Maturing an Antibody Fv Against a Phage Head-Tail Connector Protein

Target, a phage head-tail connector protein from Bacillaceae (possibly one domain of it): MEVQQVKDILTIKNDKHDVYLTAVLPLFEEKIKKRANNRFLNKDGTEELPVDLQHTLAKWIEWDMNTKAGLESRRMGDVSYNYDNEMPDFVKRDIAPHRKLRFV
Starting design, an antibody Fv with heavy chain (HC) and light chain (LC): VH: EVQLQQSGPELVKPGASVKMSCKASGYTDPTDSIHWNKQSHGKSLEWIGYIFPGFGLTGYNHKFKGKATLTVDKSSSTAYMDVRTLTSEDSAVYYCGRRQGPATIYWGQGTTLTVSS VL: DVLMTQTPLSLPVSLGDQASISCRSSQTLLGYTSDTLLEWYLQKPGQSPKLLIYKVSNRASGVPDRFSGSGSGTDFTLKISRVEAEDLGVYYCFQFSLTPSTFGGGTKLEIK

Predicted starting complex, target first:
């Protein structure tokens, strides 16, 4: 998935966050694939998230930006939560139908 | 406007470790990143890695993985780089840079590290 | 890793001349954006690098319009229409479309 696809889904018209998006997009995509136990391989060997998970990934990024945008304004009077890149419940819920069983 | 103040010069012996600082003043955005670059005397720059202070997210140049460790202290707006197991090859000027999107980067003044027996 | 090759290594000029500096990447700078994240920096002796151009062709804030960037694919160029004394120093191209981010080897702009 590419940054422009995320920006199109989120209707972002500027490049203000492109450096952040470039850094987090591959990280969040990999977390989705690992949680799904599914690489979402095409016949040509490329990896591609199904369209519903592309929207979920974009919404996860939007949620992450909105959550972190408040941290600076809260720095003076708030305990900073240790951001550990935990997957939100709505993302986990959207991944569940795509999960493959892992055999030991 | 953001200003970056780096810690002073370091003279250290081989085998030791050093921890440098990069302190930001002014407003910061959680999508800002802090990048570290190495410049050996008379040579080009090498990108070491980045840290996003708002997220705690780091990324490293594979050449520096295990050699450099990037951390932040959000309460003081200070980023740190720890360089371990020093050799003469680590002697360089180390720069921090704070990115605010693709159009804006602020550079620190550099920290000179000299590793000498 | 993406290798960034700058030419020439040294560019002697007279003040008022046009200068042109080339940067070639070892592969197309295809990252996670539709934009090519290629930059140009000037570093004067004893100073930190200063951003001149971002995204191939956009001047950073406060950079004079005598500086222009161009290019696509693997070939990128910085031009200075009329060199002034304050323009002397070492120029670097830098890409951060692909990990690891990489600098060019530098081009020293100096007086003949």
């Amino acid at each position: 998935m590419e940054v422009q696809q995320v920006k199109d889904i989120l209707t972002i018209k500027n490049d203000k966050h492109d450096v952040y998006l470039t850094a987090v997009l591959p990280l969040f995509e990999e977390k989705i694939k690992k949680r799904a136990n599914n690489r979402f391989l095409n016949k040509d060997g490329t990896e591609e998230l199904p369209v519903d998970l592309q929207h979920t990934l974009a919404k996860w990024i939007e949620w992450d930006m909105n959550t972190k945008a408040g941290l600076e304004s809260r720095r003076m009077g708030d305990v900073s939560y240790n951001y550990d890149n935990e997957m939100p419940d709505f993302v986990k819920r959207d991944i569940a139908p795509h999960r493959k069983l892992r055999f030991v | 406007e953001v200003q970056l103040q780096q810690s002073g010069p370091e003279l250290v012996k081989p085998g030791a470790s050093v921890k440098m600082s990069c302190k930001a003043s002014g407003y910061t955005d959680p999508t800002d990143s802090i990048h570290w670059n190495k410049q050996s005397h008379g040579k080009s720059l090498e990108w070491i890695g980045y840290i996003f202070p708002g997220f705690g997210l780091t990324g490293y140049n594979h050449k520096f993985k295990g050699k450099a460790t990037l951390t932040v202290d959000k309460s003081s707006s200070t980023a740190y780089m720890d360089v371990r197991t020093l050799t003469s090859e680590d002697s360089a000027v180390y720069y921090c840079g704070r990115r605010q999107g693709p159009a804006t980067i602020y550079w620190g003044q550099g920290t000179t590290l000299t590793v000498s027996s | 890793d993406v290798l960034m090759t700058q030419t020439p290594l040294s560019l002697p000029v007279s003040l008022g001349d046009q200068a042109s500096i080339s940067c070639r990447s070892s592969q197309t700078l295809l990252g996670y954006t539709s934009d090519t994240l290629l930059e140009w920096y000037l570093q004067k002796p004893g100073q930190s690098p200063k951003l001149l151009i971002y995204k191939v062709s956009n001047r950073a804030s406060g950079v004079p319009d005598r500086f222009s960037g161009s290019g696509s694919g693997t070939d990128f160029t910085l031009k200075i229409s009329r060199v002034e004394a304050e323009d002397l120093g070492v120029y670097y191209c830098f890409q951060f479309s692909l990990t690891p981010s990489t600098f060019g080897g530098g081009t020293k702009l100096e007086i003949k």

Residues are numbered sequentially along each chain as shown. The site considered here lies mostly on target helices. Val19, Tyr20, Ala23, Val24 and Leu27 offer a greasy surface, while Lys7, Asp18, Asp64, Lys68 and Glu72 supply charge around it. Nearby loops add Glu2, Asp15, Lys16, His17, Asn82, Tyr83 and Asn85. A binder here must fill the greasy part and match the charges.

No laboratory measurements were used; structures and binding effects alike are computed predictions. Each trial changed one or two binder residues in the working design, the best version so far, and was compared with it. The starting design had no reliable modelled pose, so its contacts could not be read.

Trial 1. HC Gly56 to Asn, in CDR-H2, was paired with LC Asp35 to Ser, in CDR-L1. Together they were expected to make little difference, and the working design stayed as it was. The first mutation gave a bare position a polar side chain; the second replaced a negative charge with a small hydroxyl. Neither version had a dependable pose, so it is unclear whether both effects were small or one offset the other.

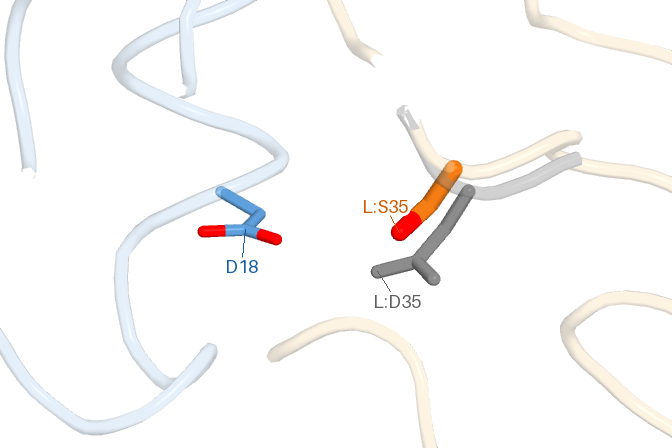
LC Asp35 to Ser, with the old side chain in gray, the new one in orange and target residue Asp18 in blue. Dashes in these pictures mark polar contacts in a single prediction; the text follows the consensus of the predictions, so the two can differ.

Trial 2. LC Tyr32 to Trp and LC Thr33 to Gln changed neighbors in CDR-L1. The pair was expected to hurt, so neither was kept. Trp is larger than Tyr and lacks its hydroxyl, while Gln is longer than Thr. The added bulk may have crowded the loop, but without a trustworthy pose that is only an inference, and the two mutations cannot be separated.

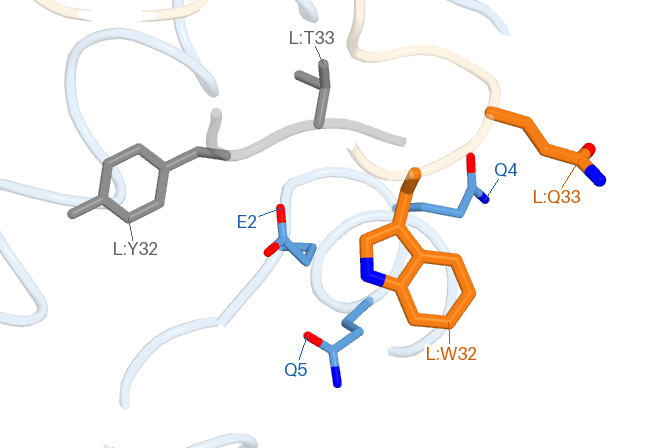
LC Tyr32 to Trp and LC Thr33 to Gln near target residues Glu2, Gln4 and Gln5, with the old binder laid onto the new pose.

Trial 3. HC Thr28 to Asn, in CDR-H1, was combined with HC Phe52 to Tyr, in CDR-H2. This combination was expected to hurt, and the working design was unchanged. Asn swapped one polar side chain for another, whereas Tyr kept the aromatic ring of Phe and added a hydroxyl. No contacts could be read with confidence, and this trial alone does not show which mutation mattered.

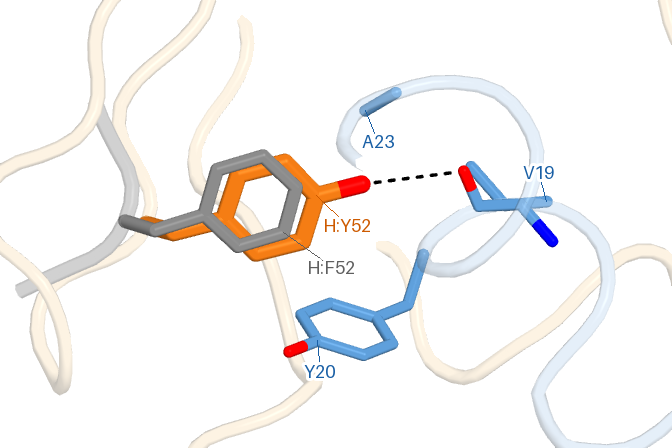
HC Phe52 to Tyr beside target residues Val19, Tyr20 and Ala23.

Trial 4. HC Thr28 to Val was tested alone in CDR-H1. It was expected to be neutral, and Thr28 stayed. Val is close to Thr in size but has a methyl group in place of the hydroxyl. The result suggests that this hydroxyl contributes little, though no reliable contact was available to confirm it.

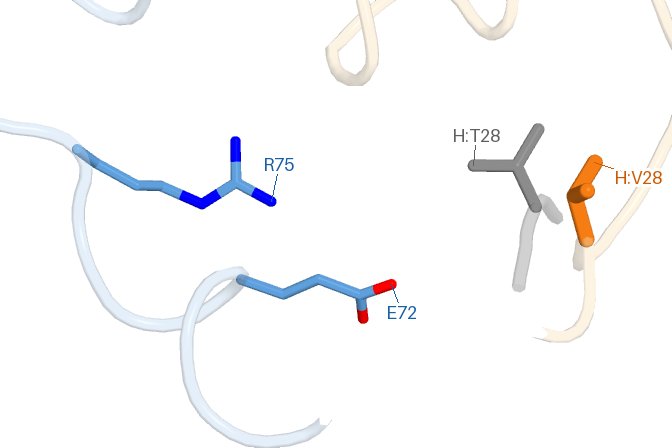
HC Thr28 to Val near target residues Glu72 and Arg75.

Trial 5. HC Phe52 to Val and HC Phe55 to Ala shrank two aromatic side chains in CDR-H2. The pair was expected to hurt and was set aside. Both mutations removed greasy surface, which may have left part of the loop underfilled. The pose was too uncertain to show what was lost, or to divide the blame between the two positions.

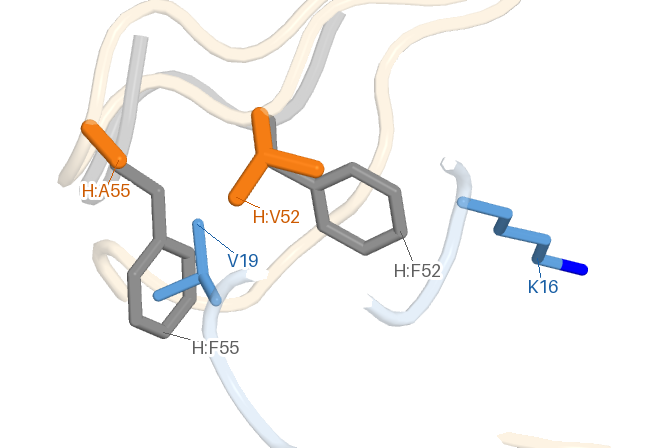
HC Phe52 to Val and HC Phe55 to Ala near target residues Lys16 and Val19, with the old binder laid onto the new pose.

Trial 6. HC Phe52 to Tyr was made again, this time alone. It was expected to hurt, so Phe52 remained. The ring was retained, which points to the added hydroxyl as the likely problem, perhaps because it placed a polar group in greasy surroundings. This also means that the setback in trial 3 can be explained without blaming Asn28. The pose itself remained unreliable.

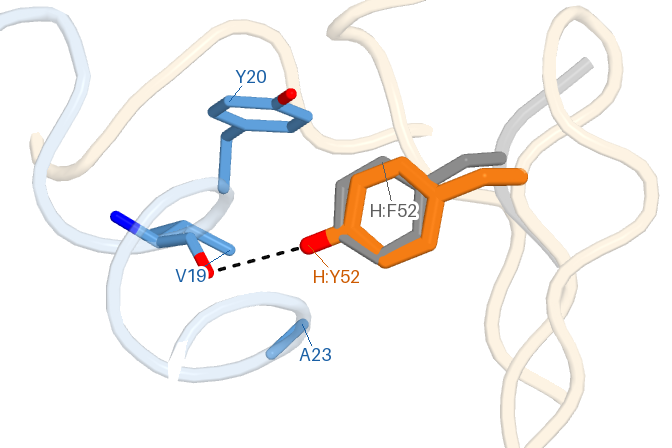
The single mutation HC Phe52 to Tyr, with target residues Val19, Tyr20 and Ala23.

Trial 7. HC Thr31 to Tyr, in CDR-H1, was joined with HC Pro102 to Arg, in CDR-H3. The two were expected to hurt, and the working design kept Thr31 and Pro102. One mutation put a large aromatic side chain where a small polar one had been; the other replaced a compact, rigid residue with a long, positively charged one. Size may have been the difficulty, but no firm contacts were available and the effects were not separated.

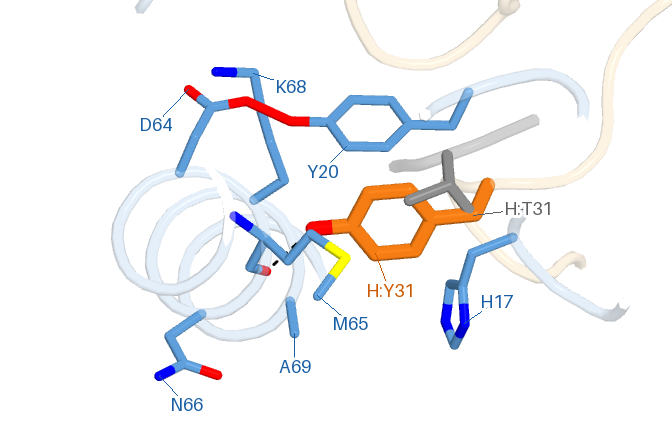
HC Thr31 to Tyr among target residues His17, Tyr20, Asp64, Met65, Asn66, Lys68 and Ala69.

Trial 8. HC Tyr50 to Phe, in CDR-H2, was tried with LC Tyr32 to Lys, in CDR-L1. The pair was expected to hurt and was not carried forward. Phe differs from Tyr only by the missing hydroxyl, whereas Lys exchanges an aromatic ring for a flexible positive charge. Losing the ring is the larger chemical change, but the trial cannot show that it was responsible, and again there was no dependable pose.

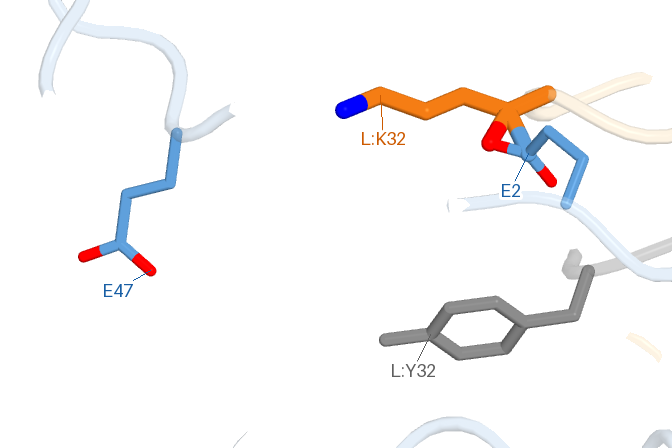
LC Tyr32 to Lys near target residues Glu2 and Glu47, with the old binder laid onto the new pose.

Trial 9. HC Gly56 to Asn returned, now with LC Gly31 to Lys in CDR-L1. Together they were expected to help greatly, and both entered the working design. Contacts could now be read, but they were modest: Asn56 only grazed target Asn85, and Lys31 held no lasting contact with the target. These contacts do not account for so large a gain, and the credit cannot be assigned to either mutation.

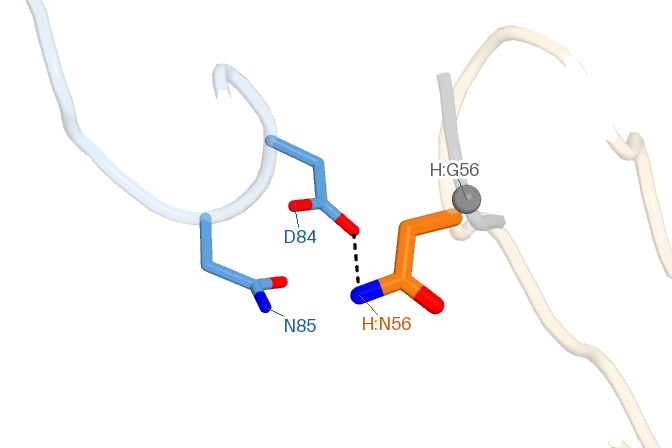
HC Gly56 to Asn near target residues Asp84 and Asn85.

Trial 10. HC Gly54 to Gln and HC Phe55 to Trp altered neighbors in CDR-H2. They were expected to make no real difference, so Gly54 and Phe55 stayed. Gly54 had only grazed Lys68, and Gln54 held nothing steadily. Phe55 had packed against Tyr20, Asp64 and Lys68; Trp55 packed against Tyr20 and Met65, and its side chain hydrogen-bonded to the backbone of Met65. The pose shifted, bringing HC Asn56 to Glu72 and Ser73 while HC Pro30 lost Glu72. Gains and losses may have roughly balanced.

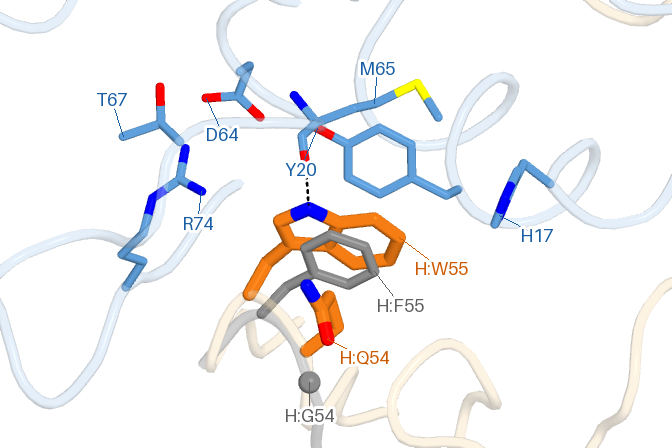
HC Gly54 to Gln and HC Phe55 to Trp near target residues His17, Tyr20, Asp64, Met65, Thr67 and Arg74, with the old binder laid onto the new pose.

Trial 11. HC Phe55 to Trp was then tested alone. It too was expected to leave binding about level, and Phe55 was retained. Trp55 packed against Tyr20, Met65 and Lys68, and its backbone hydrogen-bonded to Lys68. In exchange, the packing on Asp64 was lost, as was that of HC Pro30 on Glu72. The larger ring seems to have traded contacts rather than added to them overall.

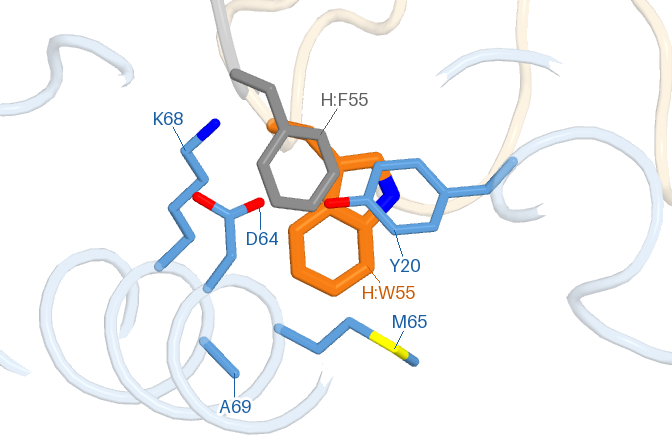
The single mutation HC Phe55 to Trp, with target residues Tyr20, Asp64, Met65, Lys68 and Ala69.

Trial 12. HC Phe55 to Met was combined with LC Phe96 to Leu, in CDR-L3. The pair was expected to help, and both mutations joined the working design. Met55 kept the packing on Tyr20, Asp64 and Lys68, added Met65, and formed a backbone hydrogen bond to Lys68. Leu96 still packed against Val19, as Phe96 had. Elsewhere, HC Thr31 gained a hydrogen bond to His17 and LC Tyr32 reached Gln5, while HC Pro30 lost Glu72. Flexible, greasy Met may suit this mixed surface, but Leu96 could share the credit.

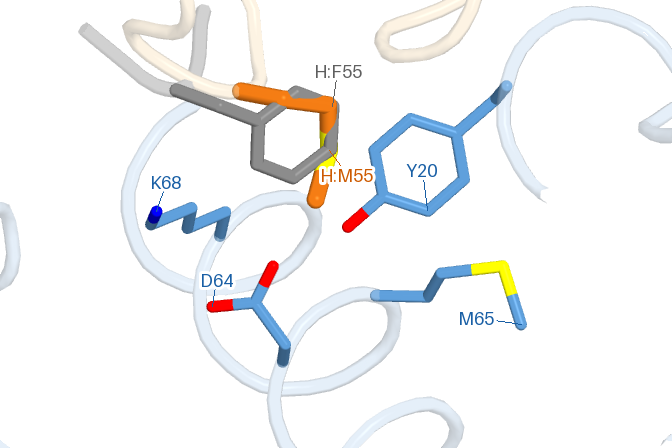
HC Phe55 to Met among target residues Tyr20, Asp64, Met65 and Lys68.

Trial 13. HC Asp29 to Ser was made alone in CDR-H1. It was expected to help, and Ser29 was carried forward. Asp29 had packed against Lys16 and formed a salt bridge with it, while Ser29 only brushed Lys16 and His17. HC Asn56 also lost its contacts with Asp84, and LC Lys55 settled against Asp18, though near the like charge of Lys7. Losing a salt bridge would normally suggest the opposite result, so the contacts do not clearly explain the gain.

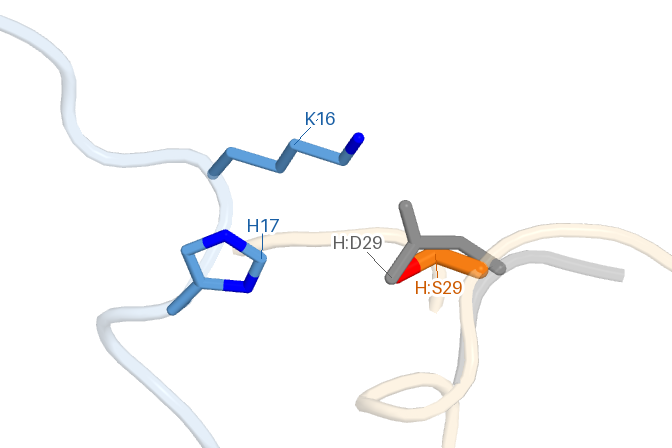
HC Asp29 to Ser beside target residues Lys16 and His17.

Trial 14. HC Pro30 to Tyr was tested alone, next door in CDR-H1. It was expected to have little effect, and Pro30 stayed. Pro30 had merely skimmed Ala69 and Glu72, whereas Tyr30 packed against His17, Met65, Lys68 and Ala69. At the same time, LC Lys55 lost its packing on Asp18. That loss may have offset what the larger aromatic side chain gained.

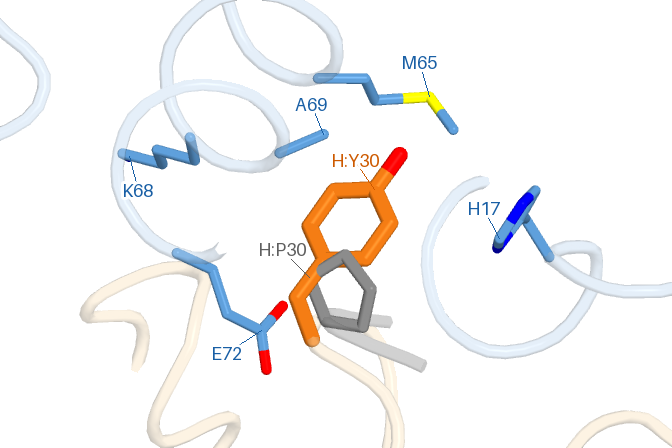
HC Pro30 to Tyr near target residues His17, Met65, Lys68, Ala69 and Glu72.

Trial 15. HC Tyr50 to Phe was paired with LC Tyr32 to Trp. The pair was expected to hurt badly, and neither mutation was kept. Phe50 packed against Ala23 just as Tyr50 had. Tyr32 had packed against Glu2 and Gln5 and made a backbone hydrogen bond to Glu2; Trp32 packed against Glu2 and Gln4 without that bond. HC Leu57 also lost Tyr20, and LC Lys55 lost Asp18. The visible losses lie mostly away from position 50, but the trial does not isolate either mutation.

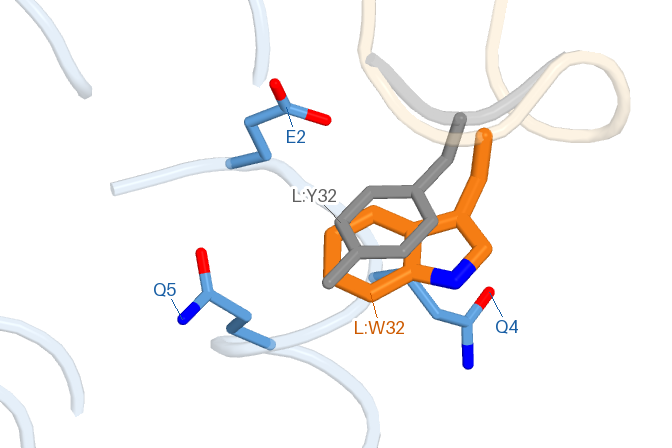
LC Tyr32 to Trp near target residues Glu2, Gln4 and Gln5.

The best design overall was the one reached in trial 13. It carries HC Ser29, Met55 and Asn56 with LC Lys31 and Leu96, and is predicted to bind far better than the start, through an interface modelled with moderate confidence.

Final design: VH: EVQLQQSGPELVKPGASVKMSCKASGYTSPTDSIHWNKQSHGKSLEWIGYIFPGMNLTGYNHKFKGKATLTVDKSSSTAYMDVRTLTSEDSAVYYCGRRQGPATIYWGQGTTLTVSS VL: DVLMTQTPLSLPVSLGDQASISCRSSQTLLKYTSDTLLEWYLQKPGQSPKLLIYKVSNRASGVPDRFSGSGSGTDFTLKISRVEAEDLGVYYCFQLSLTPSTFGGGTKLEIK

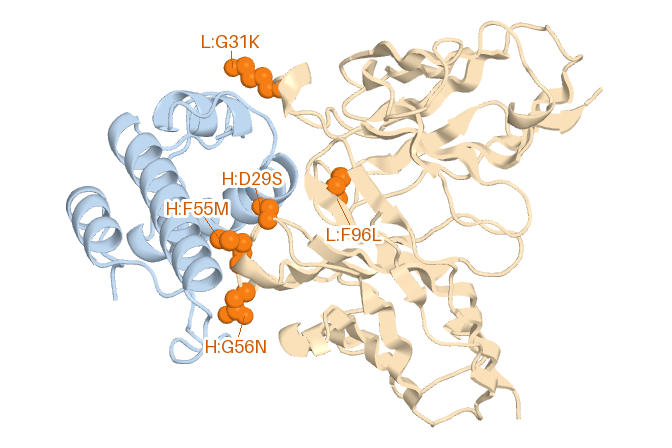
The whole final complex, with the target in pale blue, the binder in pale orange, and the side chains that differ from the start shown as orange spheres.

What this target wants from a binder, as far as the predictions show, is a greasy center with well-placed polar and charged contacts around it. In the center, HC Phe52 packs against Val19, Tyr20 and Ala23. The predictions favor Phe here: Tyr was unfavorable even alone, and Val did poorly alongside Ala55. HC Leu57 on Tyr20, LC Leu37 on Val19 and Thr22, and LC Leu96 on Val19 extend this surface.

HC position 55 favors a sizeable, greasy side chain. Met spans Tyr20, Asp64, Met65 and Lys68, though its gain came together with Leu96. Trp brought no advantage, and Ala did poorly in company with Val52.

At the edges, HC Thr31 hydrogen-bonds to His17, and its one replacement, Tyr, fared badly alongside Arg102. HC Ser29 is the clearest single gain, a warning that a visible salt bridge need not be worth keeping. HC Asn56 bonds to the backbone of Tyr83, and its own backbone bonds to Asn85, but its benefit cannot be separated from that of LC Lys31.

On the light chain, Tyr32 is best left alone: Trp and Lys both did poorly, though always with a partner mutation. Positive charge suits LC position 55, where Lys forms salt bridges with Asp15 and Asp18 despite nearby Lys7. HC Lys74 likewise pairs with Glu72. Above all, the predictions advise against putting a hydroxyl on Phe52, and against assuming that a larger side chain or an extra contact will improve binding.